Side chains at the interface of a minibinder and a YgiT-type zinc finger protein

A tryptophan on a loop, just after a lysine and an arginine, was the most distinctive residue of this site on the YgiT-type zinc finger protein from Aggregatilinea. Much of the remaining site was helical, ending in a stretch rich in methionine.

Target sequence: MATCTVCGGKMKSAREDVVRVIEGQPVRVLDLSVNKCTVCGAITLKRWFSLKEIDAMLQDRLKHTQFDAITWEQLISEYALPAMMIM

Starting minibinder, 67 residues: GRILESLKVFREIYLRNGGKMSAKELAAETAKELKKRLNLSDEEASYFAKIFAKAAERAQKAKKESN

The predicted pose of the binder on its target:
């Protein structure tokens, strides 16, 4: 059980939008699974997330299409099974 | 990283089976291999299994529509 480092409150799972800046371009990652304090609202990422990996996936996708927002679920799903593997 | 390595394991299992396993079966097998190969916790494996099940459902739906 995670405890909030800001206020000591109980943390719970939540979904939040997170903005990443990729080579100067802001991109919104929608509905990212995070921990959120039930008392003060502080947000921390799940311990198994790496912002470096998330940024790499966004950067790779931007090489192929322009976008300014994507849901986390779509991003990780498309990266897990590229369209070429589905066809 | 843990995300990318987990995705590689999932893709390997998916490709090996030619997409013939159900989404539930793929997720279960992937979670088993993630715990074994990457030493992931039950919580981490469950999280990725849920995401991978959705990815497999998307792939199975797209394959049916292309037929």
């Amino acid at each position: 059980m995670a405890t909030c480092t800001v206020c000591g409150g109980k943390m719970k799972s939540a979904r939040e939008d997170v903005v990443r800046v990729i080579e100067g371009q802001p991109v919104r990652v929608l509905d990212l699974s995070v921990n959120k304090c039930t008392v003060c609202g502080a947000i921390t990422l799940k311990r198994w997330f790496s912002l470096k990996e998330i940024d790499a996936m966004l950067q790779d996708r931007l090489k192929h299409t322009q976008f300014d927002a994507i849901t986390w679920e779509q991003l990780i799903s498309e990266y897990a099974l590229p369209a070429m593997m589905i066809m | 990283g843990r995300i990318l390595e987990s995705l590689k394991v999932f893709r390997e299992i998916y490709l090996r089976n030619g997409g013939k396993m159900s989404a539930k079966e793929l997720a279960a097998e992937t979670a088993k291999e993630l715990k074994k190969r990457l030493n992931l916790s039950d919580e981490e494996a469950s999280y990725f299994a849920k995401i991978f099940a959705k990815a497999a459902e998307r792939a199975q739906k797209a394959k049916k529509e292309s037929n």

All structures and effects on binding described here were inferred by computation, not observed in experiments.

At the start, binder helix 1 ran from target F49 and E53 toward A80 and M85, while binder helix 3 stretched from target W48 past E73 and S77. Each variant added mutations to the incumbent, the best binder so far, and was compared with it. Mutations were carried forward only when their variant became the incumbent.

The first variant combined K54N and A62I in helix 3, and predicted binding was reduced. K54 had formed a salt bridge with target E73, while A62 had only grazed target I86. No reliable pose emerged, so the cause was uncertain, although a short, neutral asparagine could not have kept the charge pair.

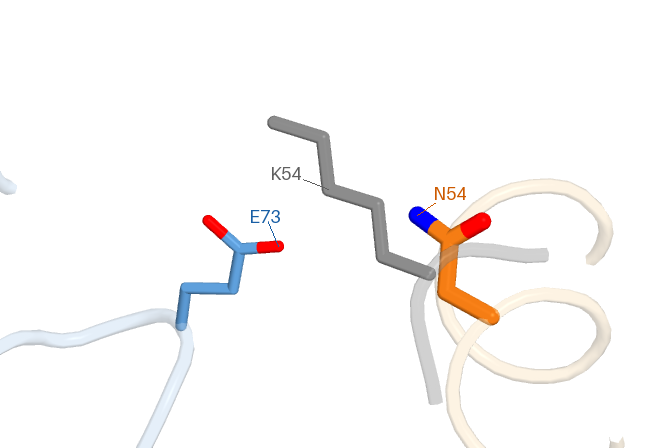
K54N beside target E73, with the old side chain in gray, the new one in orange and the target in blue. The close-ups each come from a single predicted structure, whose polar contacts are dashed; some don't hold up in repeat predictions, and the text doesn't count them.

Y14F in helix 1 with F48A in helix 3 gave higher predicted affinity and became the incumbent. Y14 had rested on target L81, whereas F14 found no lasting partner. Binder A48 still touched target W48. The pose shifted: binder I3 gained packing and a backbone hydrogen bond with that tryptophan, while binder G1 and L4 lost hydrogen bonds to target E53. The smaller alanine may have let the binder settle around the tryptophan, but neither mutation was tested alone.

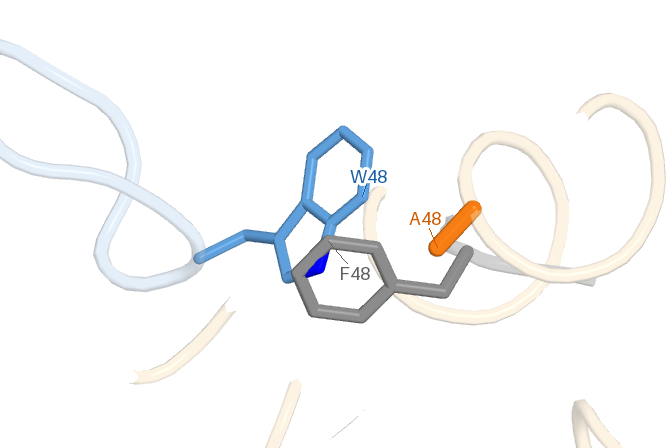
F48A beside target W48.

R2K and S6I, both in helix 1, were disfavored by the calculation. Position 2 traded a backbone hydrogen bond to target E53 for one to target W48, with the lysine close to the like charge of target R47. Isoleucine replaced the hydrogen bond from S6 to target W48 with nonpolar contact. Repulsion or the loss of serine's hydroxyl could have been responsible.

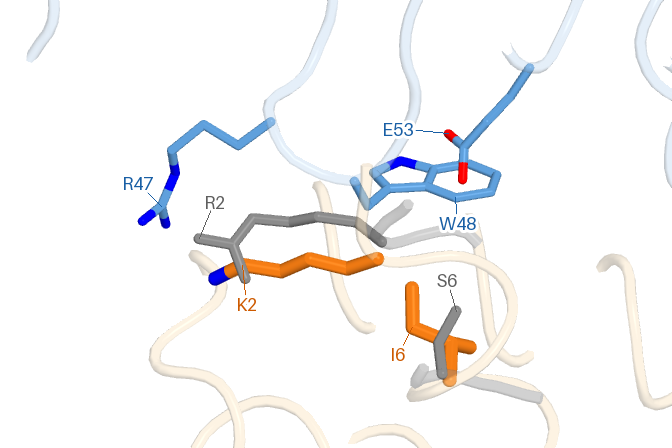
R2K and S6I with target R47, W48 and E53.

Pairing L40A in a loop with A59L in helix 3 lowered predicted affinity. L40 had lain against target R47 and W48, and A59 against target M84 and M85. The variant could not be placed with confidence; it may have left a gap at one site or crowded the other.

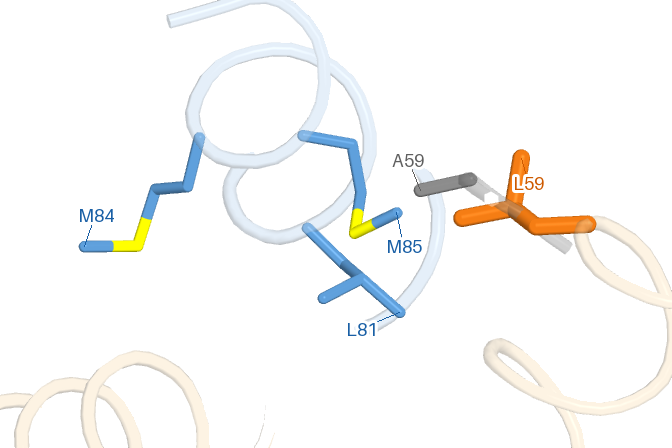
A59L near target L81, M84 and M85.

G1H at the amino terminus and E43M in helix 3 were predicted to destabilize the complex greatly. G1 had scarcely reached target E53, but E43 had made a hydrogen bond to target S13 and a salt bridge to target K46. The new arrangement was unresolved, leaving the lost carboxylate as one plausible cause.

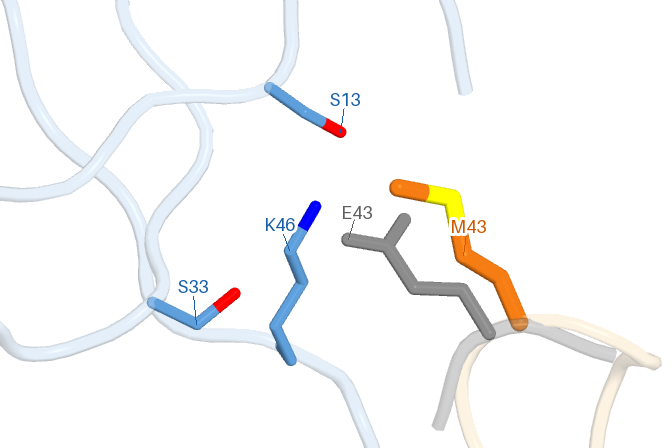
E43M with target S13, S33 and K46.

With R2S in helix 1 and I51A in helix 3, predicted binding was reduced. R2 had leaned on target W48 and made a backbone hydrogen bond to target E53, while I51 had covered target I76 and S77. Both replacements offered less surface for packing, though there was no dependable pose to confirm that explanation.

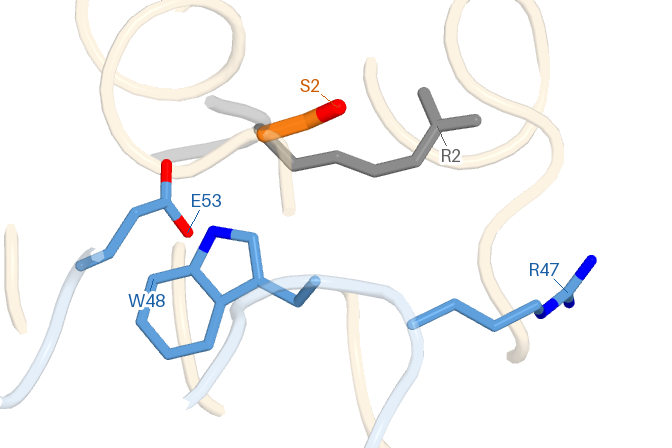
R2S near target R47, W48 and E53.

The helix 3 mutations E44L and K54H gave much lower predicted affinity. E44 had hydrogen bonded to the backbone of target R47 and W48, and K54 had paired with target E73. No clear binding mode was found. Leucine's side chain could not accept hydrogen bonds, and a mostly neutral histidine was probably a poor substitute for lysine.

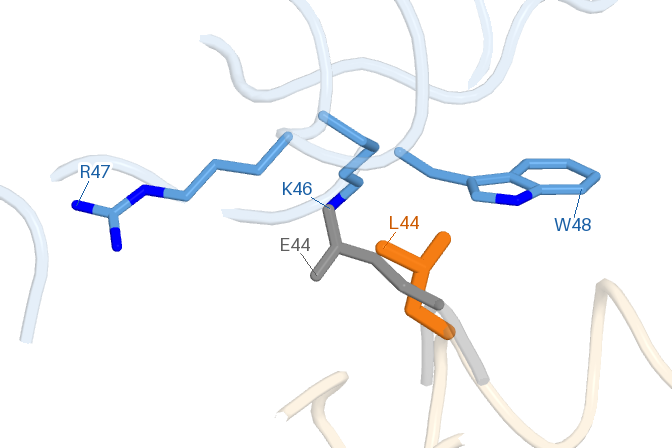
E44L beside target K46, R47 and W48.

A56R and R58K, also in helix 3, improved predicted binding and were carried forward. R56 kept alanine's contact with target M84. R58 had hydrogen bonded to target S77, whereas K58 only brushed target S77 and L81. Binder I3 also lost its backbone hydrogen bond with target W48. These contacts did not explain the gain.

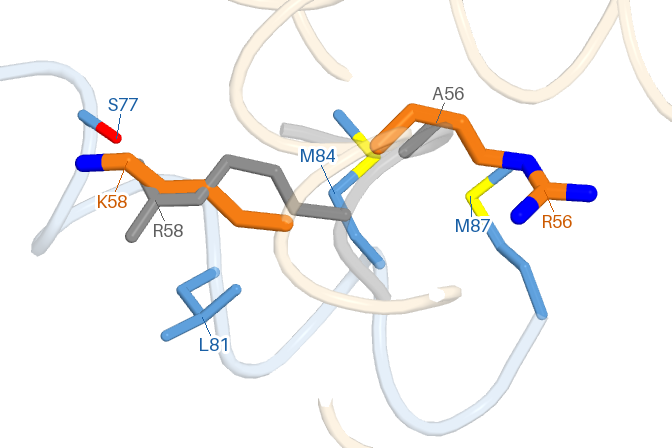
A56R and R58K with target S77, L81, M84 and M87.

L7H in helix 1 together with E43Y in helix 3 was strongly disfavored by the calculation. L7 had sat on target A80, and in this incumbent E43 had bonded to target S33 and K46. The pose was uncertain, but a polar ring on a nonpolar patch and a missing salt bridge were both possible costs.

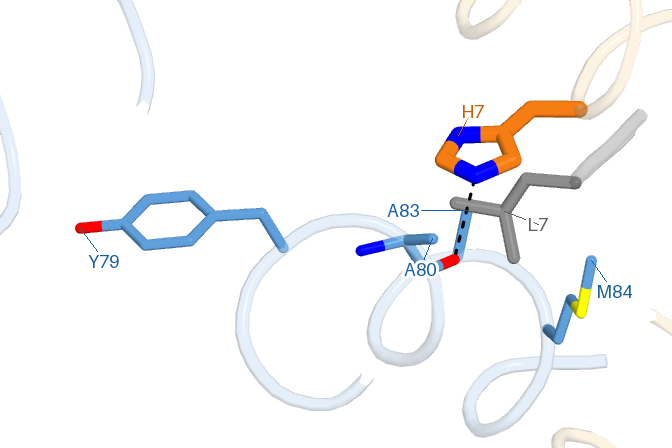
L7H near target Y79, A80, A83 and M84.

I3F in helix 1 and A48D in helix 3 sharply reduced predicted binding. I3 had nestled among target W48, F49, E53, M57, I76 and Y79, and binder A48 had touched target W48. The calculation settled on no trustworthy pose. Phenylalanine may have overfilled the pocket, or aspartate may have buried a charge against the tryptophan.

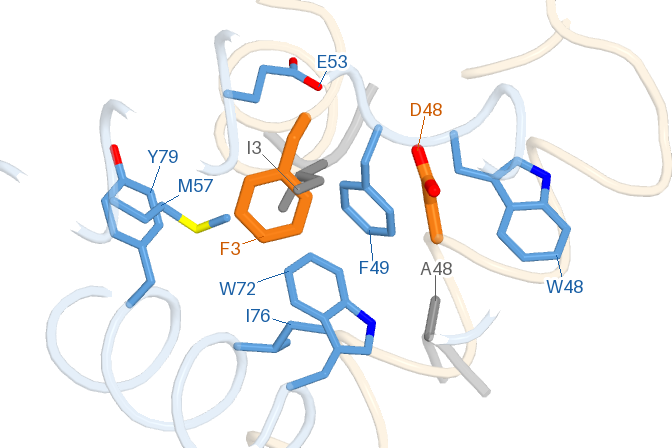
I3F and A48D among target W48, F49, E53, M57, W72, I76 and Y79.

For F14L in helix 1 with E44N in helix 3, predicted affinity was much lower. F14 had by now come to rest on target M87, and leucine kept that contact. N44 only skimmed target K46 and lacked glutamate's hydrogen bonds to the backbone of target R47 and W48, suggesting that polarity was insufficient without the reach or charge.

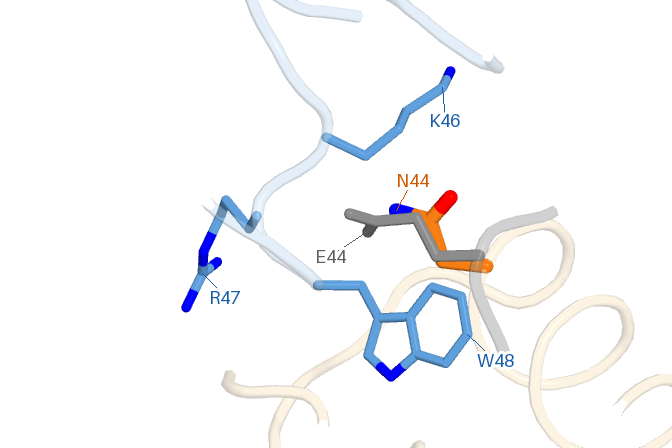
E44N with target K46, R47 and W48.

L7I in helix 1 and E43W in helix 3 were predicted to destabilize the complex substantially. I7 touched target Y79 as well as A80. W43 lay against target S33 and K46, where glutamate had made a hydrogen bond and a salt bridge. Added packing apparently did not repay the lost polar interactions, though isoleucine's branching may also have mattered.

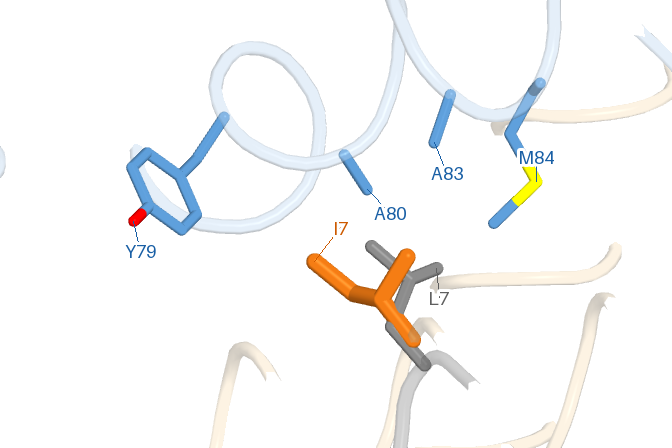
L7I near target Y79, A80, A83 and M84.

Introducing A55F and K63R into helix 3 greatly reduced predicted binding. A55 had lightly touched target S77, A80, L81 and M84, but phenylalanine engaged only S77, perhaps being too large for the hollow between them. K63 had contacted target M85 and hydrogen bonded to its backbone, while arginine held no steady contact despite having the same charge.

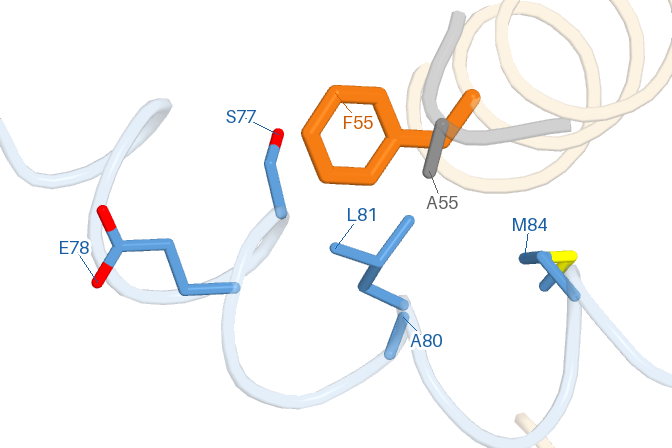
A55F with target S77, E78, A80, L81 and M84.

The calculation strongly disfavored Y47N with A55I, both in helix 3. Y47 had spanned target R15, W48 and W72, and asparagine kept none of these contacts. I55 packed against target I76, S77, A80 and M84, more fully than alanine had. Losing the aromatic ring may have masked any benefit at position 55.

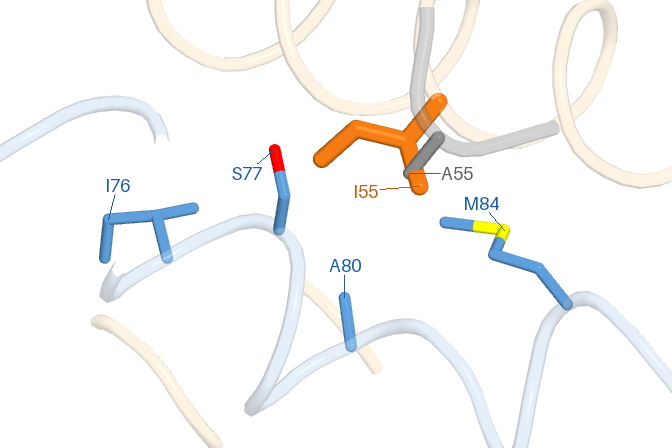
A55I among target I76, S77, A80 and M84.

F14I in helix 1 and Y47H in helix 3 gave far lower predicted affinity. I14 reached target I86 in addition to M87, but H47 retained only target W48, losing R15 and W72. Hydrogen bonds from binder S6 and E44 to target W48 also disappeared. The smaller ring seemed unable to stand in for tyrosine, although its effect was not isolated.

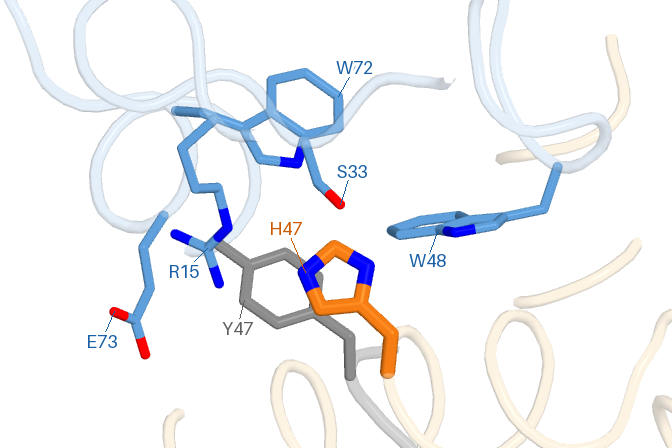
Y47H with target R15, S33, W48, W72 and E73.

A55V and A62L in helix 3 greatly improved predicted binding, and this variant became the incumbent. Valine turned alanine's glancing contacts with target S77, A80, L81 and M84 into packing. Leucine kept target M85 and added L81, and binder L40 regained target R47. Modestly larger aliphatic side chains probably filled spare room along this largely nonpolar surface, though their separate shares were unknown.

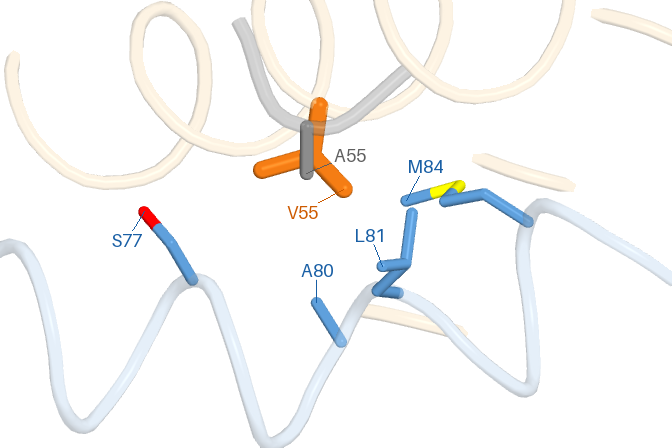
A55V among target S77, A80, L81 and M84.

With I3V in helix 1 and A48V in helix 3, predicted affinity fell steeply. V3 kept most of isoleucine's neighbors and gained a backbone hydrogen bond to target E53, but no longer reached target I76. Binder V48 touched target W48 as alanine had. An underfilled pocket or a branched side chain crowding the tryptophan could have accounted for the drop.

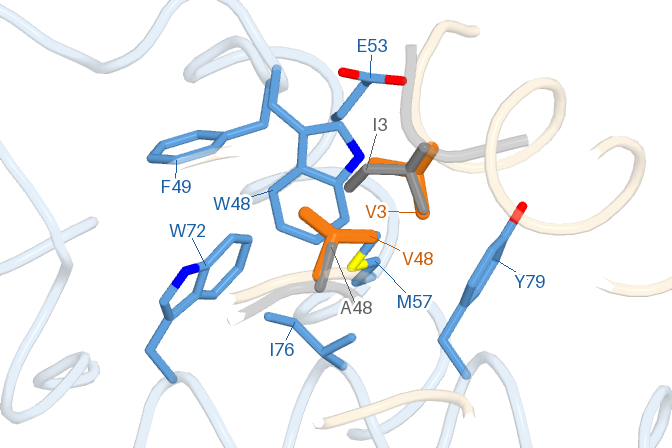
I3V and A48V with target W48, F49, E53, M57, W72, I76 and Y79.

E44F and R56K in helix 3 were heavily disfavored by the calculation. F44 spread over target S33, K46, W48 and F49 but gave up glutamate's hydrogen bonds to the loop backbone. R56 had packed on target M84 and bonded to its backbone, whereas lysine lay against target M87. At both positions, packing appeared to be a poor exchange for hydrogen bonds.

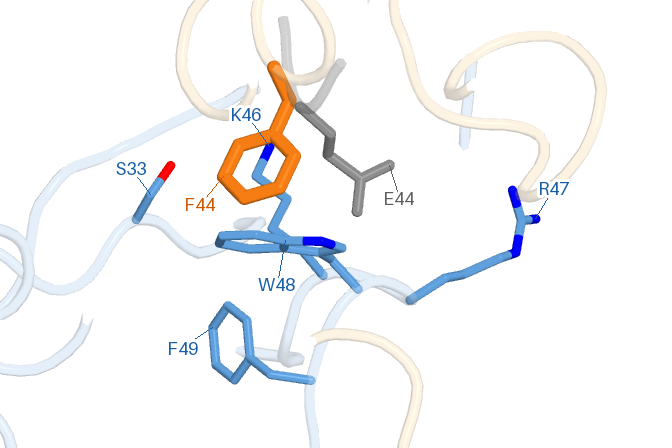
E44F beside target S33, K46, R47, W48 and F49.

L4E in helix 1 and L62Q in helix 3 reduced predicted binding. Position 4 made only marginal contact with target Y79 before and after. Q62 kept target M85 but lost L81, consistent with a polar amide suiting this hydrophobic patch less well than leucine.

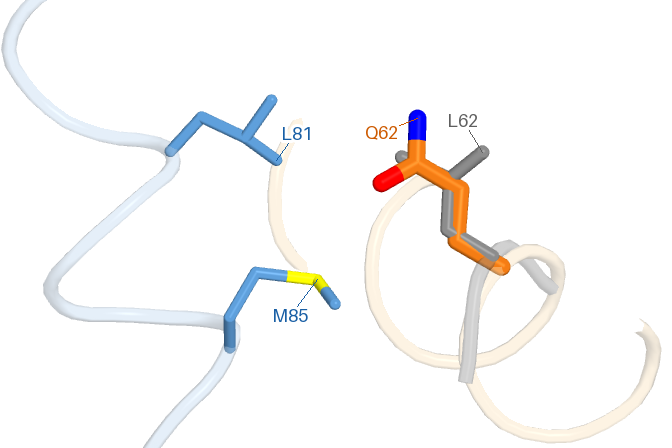
L62Q with target L81 and M85.

The best design overall carried Y14F, F48A, A55V, A56R, R58K and A62L. Its predicted binding was much improved over the start, and its interface was modelled with confidence.

Final sequence: GRILESLKVFREIFLRNGGKMSAKELAAETAKELKKRLNLSDEEASYAAKIFAKVREKAQKLKKESN

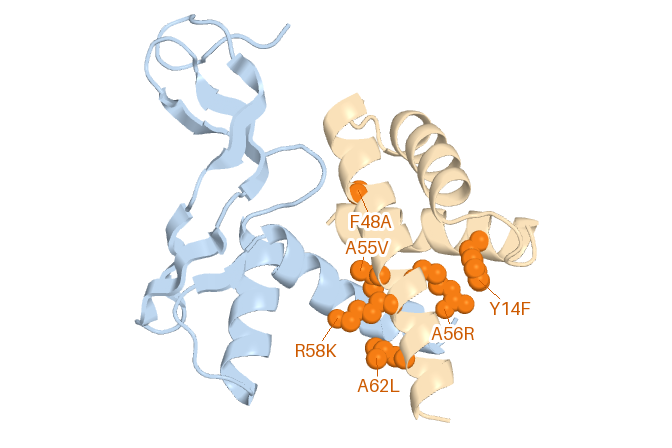
The final complex, with the target in pale blue, the binder in pale orange and side chains that differ from the start as orange spheres.

Because mutations came in pairs, the preferences of single positions remained inferences. Around target W48, the predictions favored a binder with isoleucine at 3 to fill the neighboring pocket, a hydrogen-bonding serine at 6, tyrosine at 47 and a small alanine at 48. They also favored specific polar partners: binder E43 for target K46, binder E44 for the backbone of target R47 and W48, binder K54 for target E73, and binder R56 and K63 for the backbone of target M84 and M85.

Along the target surface from I76 to M85, the predictions favored aliphatic binder residues of matched size: leucine at 7 and 62, isoleucine at 51, valine at 55 and alanine at 59. They argued against trading the glutamates at 43 and 44 for neutral side chains, shrinking the ring at 47, resizing position 3, forcing an aromatic ring into 55, or placing polar groups at 7, 48 and 62.